# Side-chain swaps in a minibinder against a DUF4268 protein

The target was a DUF4268 domain-containing protein from Bacteroidota. All structures and binding effects described here were computed, so however plausible they seem, none is a measurement.

Target sequence: MYGKAEAAQLRQAFWTTFGQYMAPVPSAEGETINWINYRTGLKHVQLRMRTEGRRATIGLELVHPDADIRALHFEQLQALSNMLPPVPGQSWDWQPDAEENGQPMSRVQQQLDGVSPLNREDWPALISFFKPRLLALDEFWSQARYPLEDLM

Starting design: MTEAERRANAEAGERQARFGLRYVALMRKKGWNDPDTRRIARNYFLRGLMLAEGPDRERYLELDEEVA

In silico complex, binder last:
């Protein structure tokens, strides 16, 4: 088992490596962007890539503090679901009622089990999981943002 | 514009109108009247008005006046 400082360093090394891998890749709109600190442009919408235990997830997360407004936001986003590119082998999971570290949210995500950034042998699988899904969500958001931008 | 396109626009407008009605009902229920909340409500109505042809159009006009 890694110590707390060692685990934090390995996680940071993974995200630094992934960020370097993604740096030359343009967004769907042709822009150079910070893929690791992805900015949706809307206050209550965030894109997050997460690792915890032996699990990786990636998704768009709706984080308005009011549950009723968050439910409305989720329905608005889900109405645009046909714009979200499929990724072979897995369907996008639309979760109206989810939680992350005590923060309630709604989200659309995909998940990979059995991987950890604390195991360098898993890094190729993590990168292969994150990259195509990150590009799919970015493509989705490049189209979906405009009908939503003045409503959230 | 084709009939199919006209029908799709009408459905999108009606959906937008109903999201707007829900948003205003929520802001009233919670007592929210800050400028950002009012601007968002108005944007729902303005977009719904541009697309909606159904019964919610008159409701939108009333609500737009209330939140202006």
């Amino acid at each position: 088992m890694y110590g707390k400082a060692e685990a934090a360093q390995l996680r940071q090394a993974f995200w630094t490596t992934f960020g370097q891998y993604m740096a030359p890749v343009p967004s769907a709109e042709g822009e150079t962007i910070n893929w690791i600190n992805y900015r949706t442009g809307l206050k209550h919408v965030q894109l997050r890539m997460r690792t915890e235990g032996r699990r990786a997830t990636i998704g768009l997360e709706l984080v308005h503090p009011d549950a009723d407004i968050r439910a409305l936001h989720f329905e608005q986003l889900q109405a645009l679901s046909n714009m979200l590119p499929p990724v072979p082998g897995q369907s996008w999971d639309w979760q109206p009622d989810a939680e992350e570290n005590g923060q309630p949210m709604s989200r659309v995500q995909q998940q990979l089990d059995g991987v950890s950034p604390l195991n360098r042998e898993d890094w190729p699988a993590l990168i292969s999981f994150f990259k195509p899904r990150l590009l799919a969500l970015d493509e989705f958001w490049s189209q979906a943002r405009y009908p939503l931008e003045d409503l959230m | 514009m084709t009939e199919a396109e006209r029908r799709a626009n009408a459905e999108a407008g009606e959906r937008q109108a109903r999201f707007g009605l829900r948003y205003v009902a929520l802001m009233r229920k919670k007592g929210w009247n800050d400028p950002d909340t009012r601007r968002i409500a108005r944007n729902y109505f303005l977009r719904g008005l541009m697309l909606a042809e159904g019964p919610d159009r008159e409701r939108y006009l009333e609500l737009d006046e209330e939140v202006a």

The 68-residue binder met a largely helical site. On its first helix, Phe19, Arg22, Tyr23 and Leu26 covered the patch around target Ile69 and Leu72. Binder Arg22 also paired with target Glu75, and binder Lys30 with target Asp66 and Asp68. The following loop laid Trp32 against target Asp66 and Ile69. From the binder's second helix, Ile40, Asn43, Tyr44 and Arg47 met the target's Pro147, Asp150 and Leu151, with Tyr44 also hydrogen bonding to target Gln76. This design was the first running best.

1. Leu26His was predicted to be harmful. Leucine had rested on target Asp68 and Ile69, and the variant could not be placed reliably. A polar ring probably made a poor partner for the target's isoleucine.

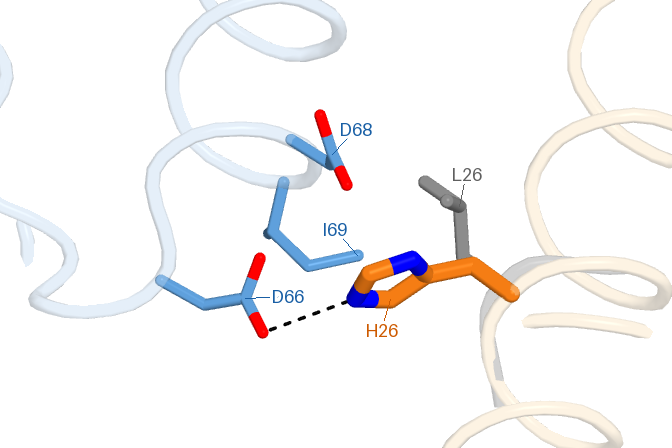
Leu26His is shown with the old side chain in gray, the new one in orange, and target Asp66, Asp68 and Ile69 in blue. Only one of the repeated predictions is pictured each time, with dashes for its possible hydrogen bonds; some don't hold up in repeat predictions, and the text doesn't count them.

2. Trp32Lys scored below the running best. The loop tryptophan had covered target Asp66 and Ile69, whereas lysine left the binding geometry uncertain. Although a positive charge could suit the aspartate, a thin, flexible chain may not replace a broad ring.

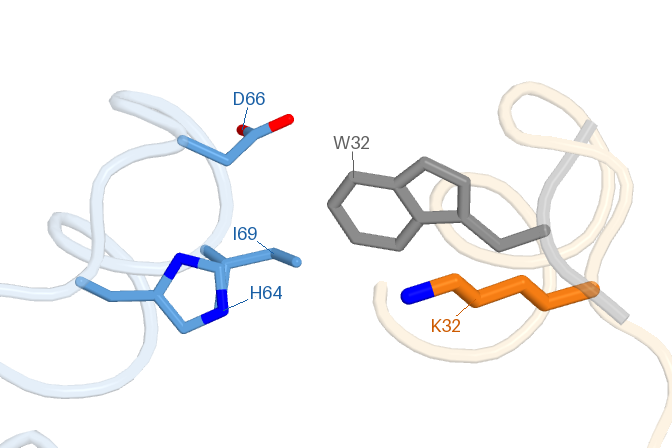
Trp32Lys is shown beside target His64, Asp66 and Ile69.

3. With Leu26Phe, predicted affinity was far lower. No dependable arrangement replaced leucine's fit against target Asp68 and Ile69. Phenylalanine is also hydrophobic, which suggests that size and shape mattered here.

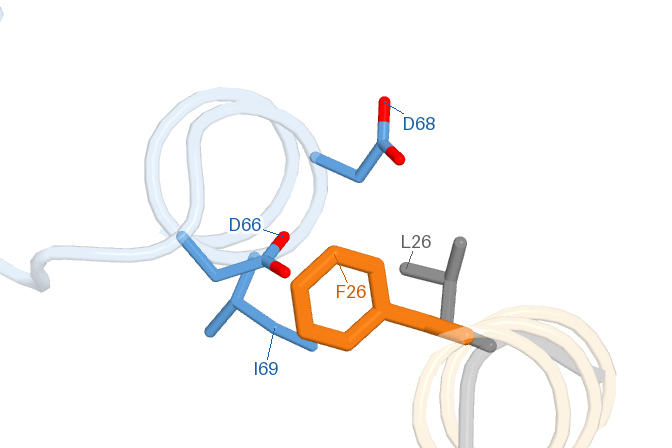
Leu26Phe is overlaid on the earlier design's pose, near target Asp66, Asp68 and Ile69.

4. Arg15Gly had a strongly negative predicted effect. This first-helix arginine had only grazed target Ala79, so its contact hardly explains why the variant lacked a clear placement. Glycine makes the backbone more flexible and may have destabilized the helix.

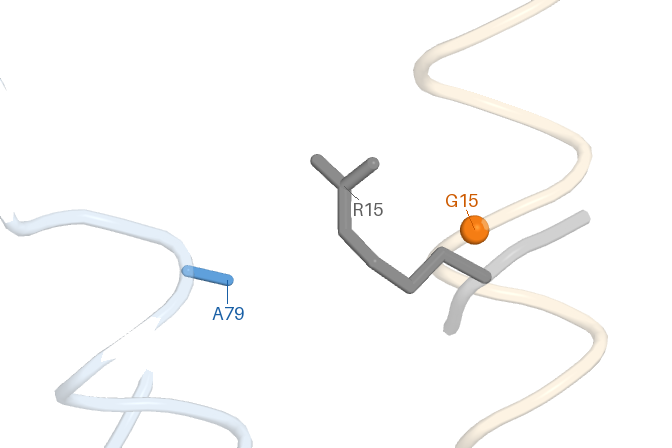
Arg15Gly appears with target Ala79.

5. The modelled interface deteriorated sharply with Arg22Leu. Arginine had lain against target Leu72 while forming a salt bridge to target Glu75, and the variant's position was unresolved. Leucine offers hydrocarbon but no charge, so the missing ion pair is a likely cause.

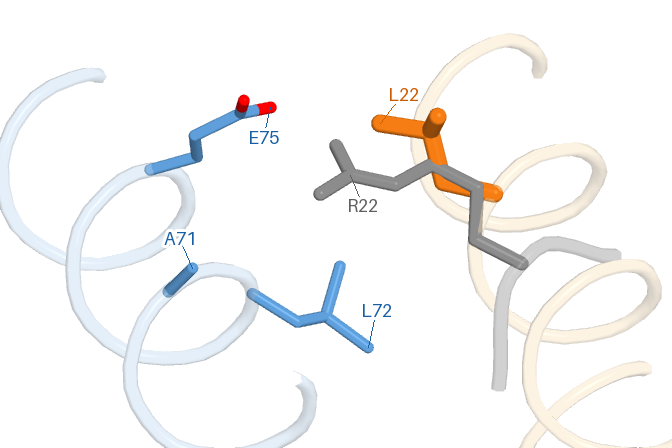
Arg22Leu is drawn with target Ala71, Leu72 and Glu75.

6. Arg15Gln scored above the starting design and became the running best. Glutamine, like arginine, only brushed target Ala79, and binder Arg47 lost its salt bridge to target Asp150, so the contacts do not explain the gain. Unlike glycine, glutamine suits a helix, and it may also have eased repulsion among the binder's nearby arginines.

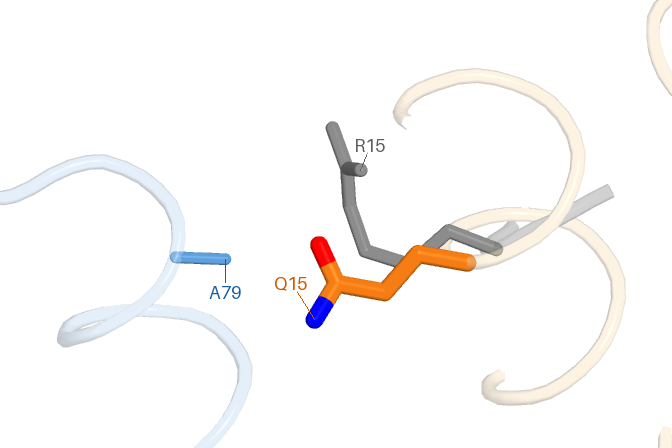
Arg15Gln appears with target Ala79.

7. Predicted affinity was lower with Arg22Lys. Lysine kept both the packing on target Leu72 and the salt bridge to target Glu75. Elsewhere, target Asp150 regained its pairing with binder Arg47 but lost its packing with binder Asn43. The setback was milder than with leucine, suggesting that charge mattered and that arginine's longer reach or broader tip added something more.

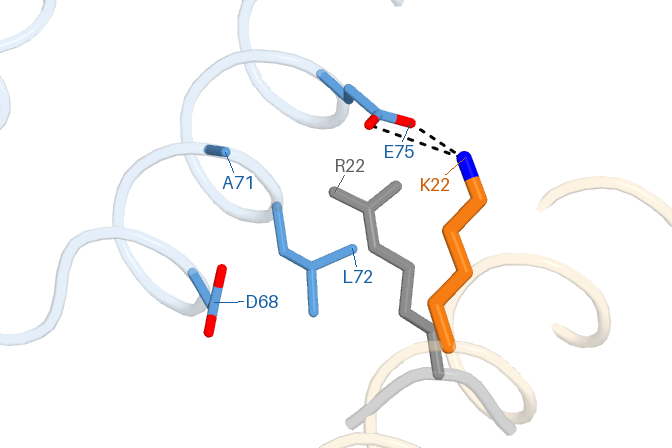
Arg22Lys is shown among target Asp68, Ala71, Leu72 and Glu75.

8. Ile40Trp was predicted to be very harmful. Isoleucine on the second helix had sat against target Leu151, and the variant found no convincing fit. The much larger ring system probably had too little room.

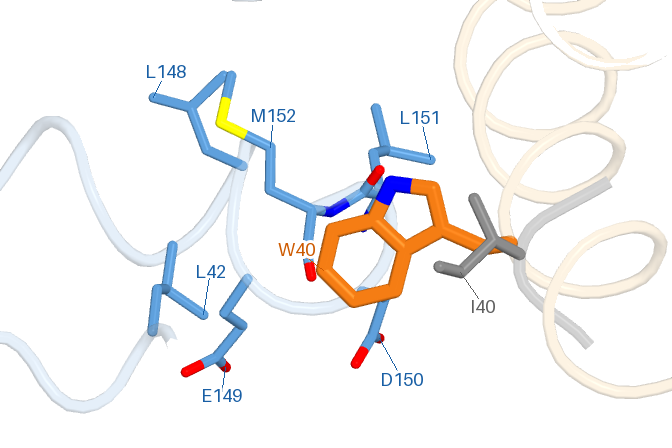
Ile40Trp is overlaid on the earlier design's pose, with target Leu42, Leu148, Glu149, Asp150, Leu151 and Met152.

9. Phe19Thr scored far below the running best. The ring had spread across target Leu72, Glu75, Gln76 and Ala79, whereas threonine scarcely reached Leu72 and Gln76. Binder Tyr44 also lost its hydrogen bond to target Gln76, and binder Lys30 its packing on target Asp68. A small side chain apparently left this surface uncovered and loosened other contacts.

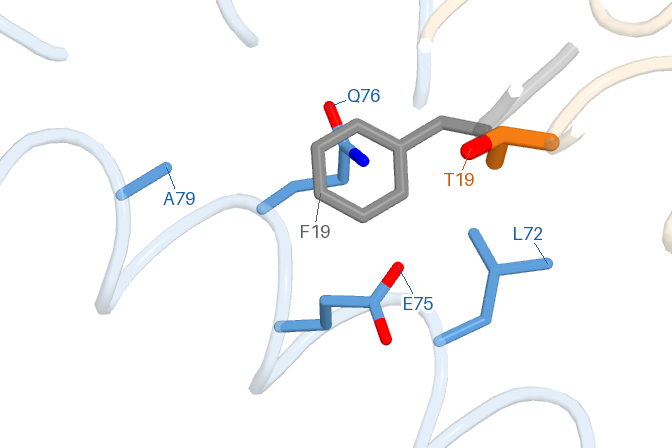
Phe19Thr is drawn with target Leu72, Glu75, Gln76 and Ala79.

10. The predicted effect of Trp32Arg was strongly negative. Without tryptophan on target Asp66 and Ile69, the complex could not be modelled with confidence. As with lysine, positive charge seemed a poor exchange for the loop's aromatic surface.

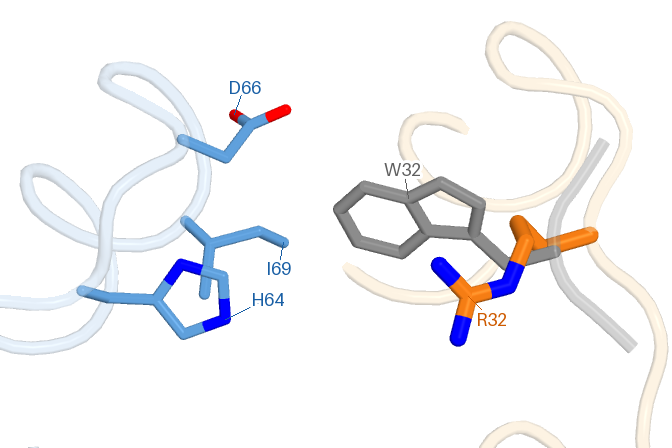
Trp32Arg is shown beside target His64, Asp66 and Ile69.

11. Leu49Ala was predicted to be helpful and joined Arg15Gln in the running best. Neither side chain made lasting contact with the target, although nearby binder Arg47 recovered its salt bridge to target Asp150. Alanine favors helices and may have subtly adjusted the second helix, so the benefit was presumably indirect.

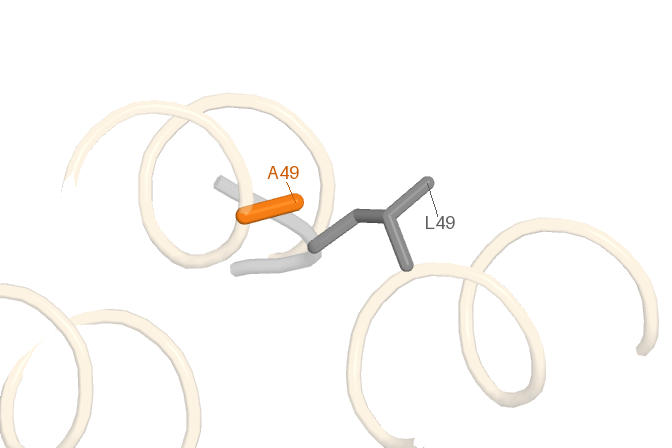
Leu49Ala is shown with no target residue close enough to draw.

12. With Leu26Ile the modelled interface improved, and the swap was carried forward with Arg15Gln and Leu49Ala. Isoleucine met target Asp68 and Ile69 just as leucine had, so a change of partners cannot account for the result. Given how histidine and phenylalanine fared, this spot seemed to prefer a compact aliphatic group, with isoleucine's branching perhaps fitting more snugly.

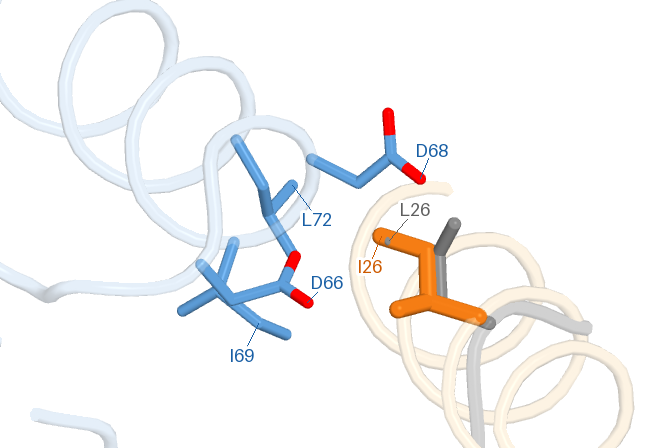
Leu26Ile appears among target Asp66, Asp68, Ile69 and Leu72.

13. Lys30Asp gave much lower predicted affinity. At the end of the first helix, lysine had formed salt bridges to target Asp66 and Asp68. Aspartate still touched the former but put a negative charge close to both. Binder Trp32 gained packing on target His64 and Pro65 and a hydrogen bond to target Asp66, yet trading attraction for repulsion likely outweighed these additions.

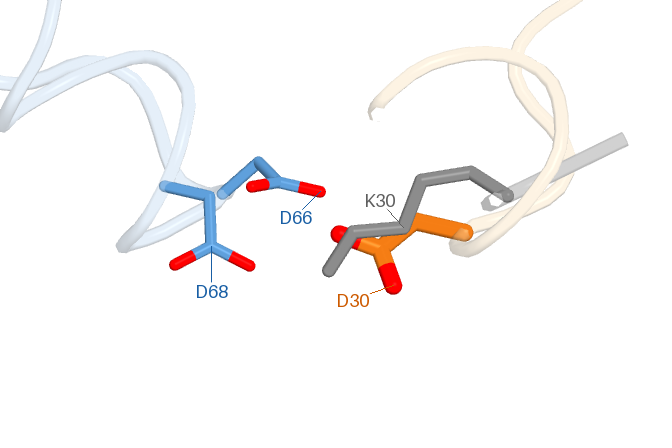
Lys30Asp is drawn with target Asp66 and Asp68.

14. Tyr23Leu made the modelled interface deteriorate severely. Tyrosine had spanned target Ile69 and Leu72, while leucine reached only the latter. A hydrogen bond that binder Arg47 made to the backbone of target Tyr146 in the running best also disappeared. The longer aromatic side chain was probably needed to cover the whole hydrophobic patch.

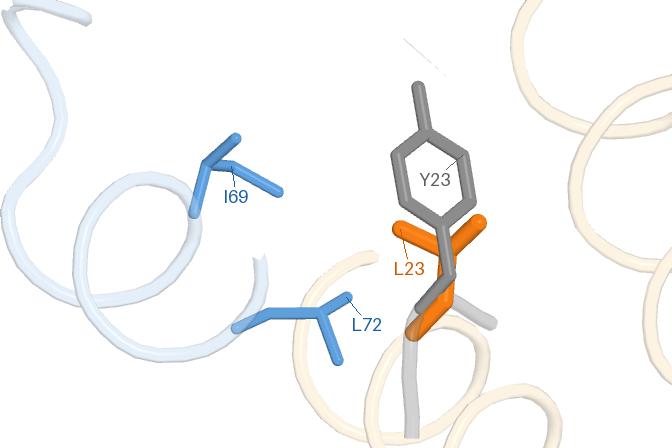
Tyr23Leu is shown beside target Ile69 and Leu72.

15. Phe19Arg had a negative predicted effect. Arginine retained contact with target Leu72 and Gln76 and formed a salt bridge to target Glu75, while binder Tyr44 gained a hydrogen bond to the backbone of target Leu151. However, binder Arg22 lost its packing on target Leu72, binder Lys30 its pairing with target Asp68, and binder Arg47 its bond to the backbone of target Tyr146. A long chain seemed to replace the ring better than threonine had, but at a cost to the surrounding interface.

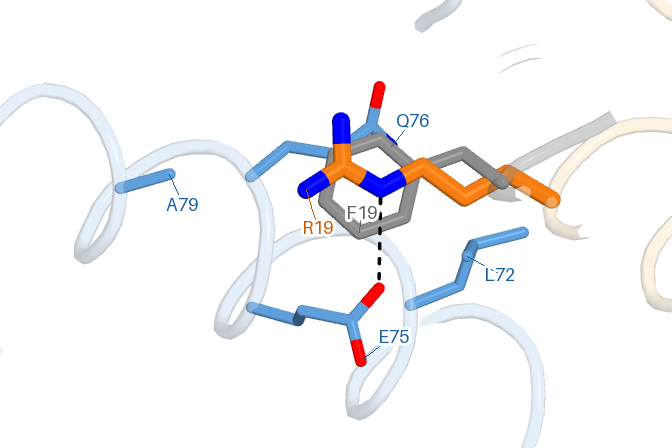
Phe19Arg appears with target Leu72, Glu75, Gln76 and Ala79.

16. Trp32His scored far below the running best. Histidine lost tryptophan's contact with target Ile69 and only skimmed target Asp66. A salt bridge between binder Lys29 and target Asp68 was lost too. Together with the lysine and arginine variants, this suggests that the loop depended on a large, mostly nonpolar ring.

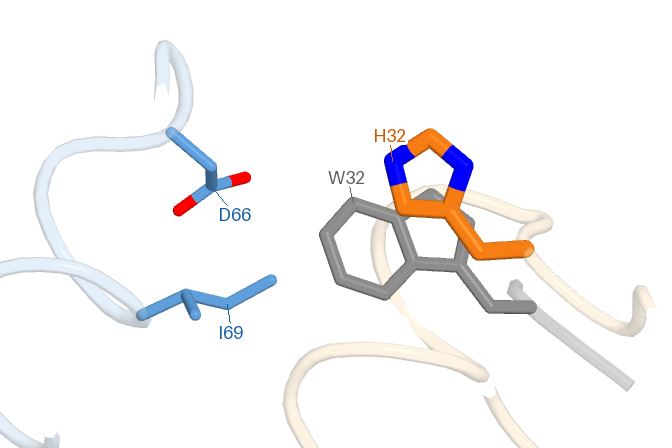
Trp32His is drawn with target Asp66 and Ile69.

17. Gln16Leu was predicted to be harmless but no real help, and it was not kept. Both side chains made only glancing contact from the first helix to target Leu151, and binder Arg47 shifted its packing from target Pro147 to Asp150. The position may have been too peripheral for added hydrophobicity to count.

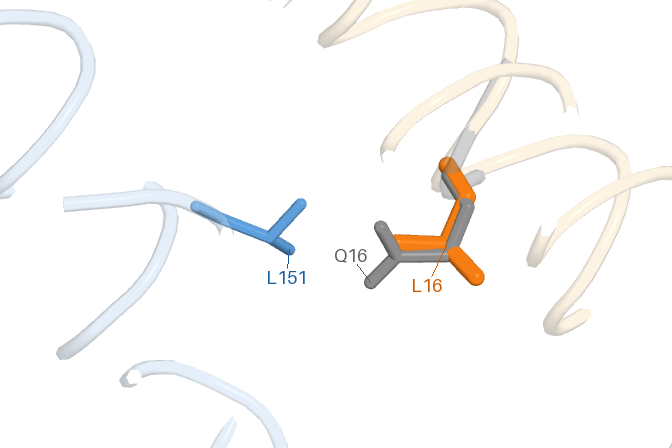
Gln16Leu is shown near target Leu151.

18. Asn43Val lowered the predicted affinity. Asparagine had rested on target Asp150 and hydrogen bonded to its backbone. Valine touched target Asp150 and Leu151, but its side chain could not make that bond. Binder Arg39 picked up a bond to the same backbone, while binder Arg47 lost its bond to target Tyr146 and its packing on target Leu151. A polar side chain seemed better suited to this exposed stretch of target backbone.

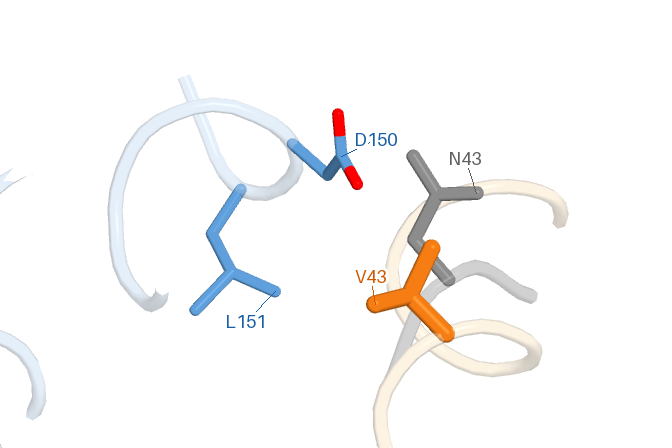
Asn43Val appears beside target Asp150 and Leu151.

The best design overall was Arg15Gln + Leu26Ile + Leu49Ala, which scored far above the start and had a confidently predicted interface.

Final sequence: MTEAERRANAEAGEQQARFGLRYVAIMRKKGWNDPDTRRIARNYFLRGAMLAEGPDRERYLELDEEVA

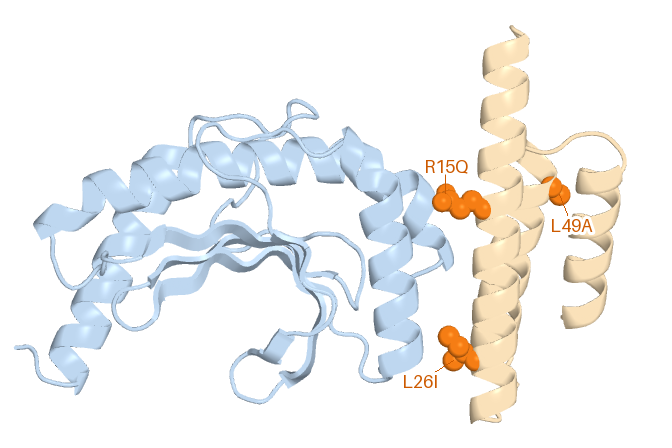
The final complex is shown with the target in pale blue, the binder in pale orange, and binder Gln15, Ile26 and Ala49 as orange spheres.

For this target, the predictions favor broad aromatic side chains at binder Phe19, Tyr23 and Trp32, covering the surface around target Ile69 and Leu72. They favor compact aliphatic ones at binder Ile26, beside target Ile69, and binder Ile40, against target Leu151. The acidic rim is best met by positive charge, with binder Arg22 facing target Glu75 and binder Lys30 facing target Asp66 and Asp68, supported by binder Lys29. On the second helix, Asn43 supplies a favored hydrogen bond to the target backbone. Binder Tyr44 and Arg47 add further modelled bonds, though, like Lys29, they were never swapped. Away from the main contacts, glutamine is preferred at binder position 15 and alanine at 49.

The predictions argue against shrinking the binder's interface aromatics or trading them for charge, putting rings at positions 26 or 40, removing the positive charge at 22, placing an acid at 30, or introducing glycine into the helix at 15.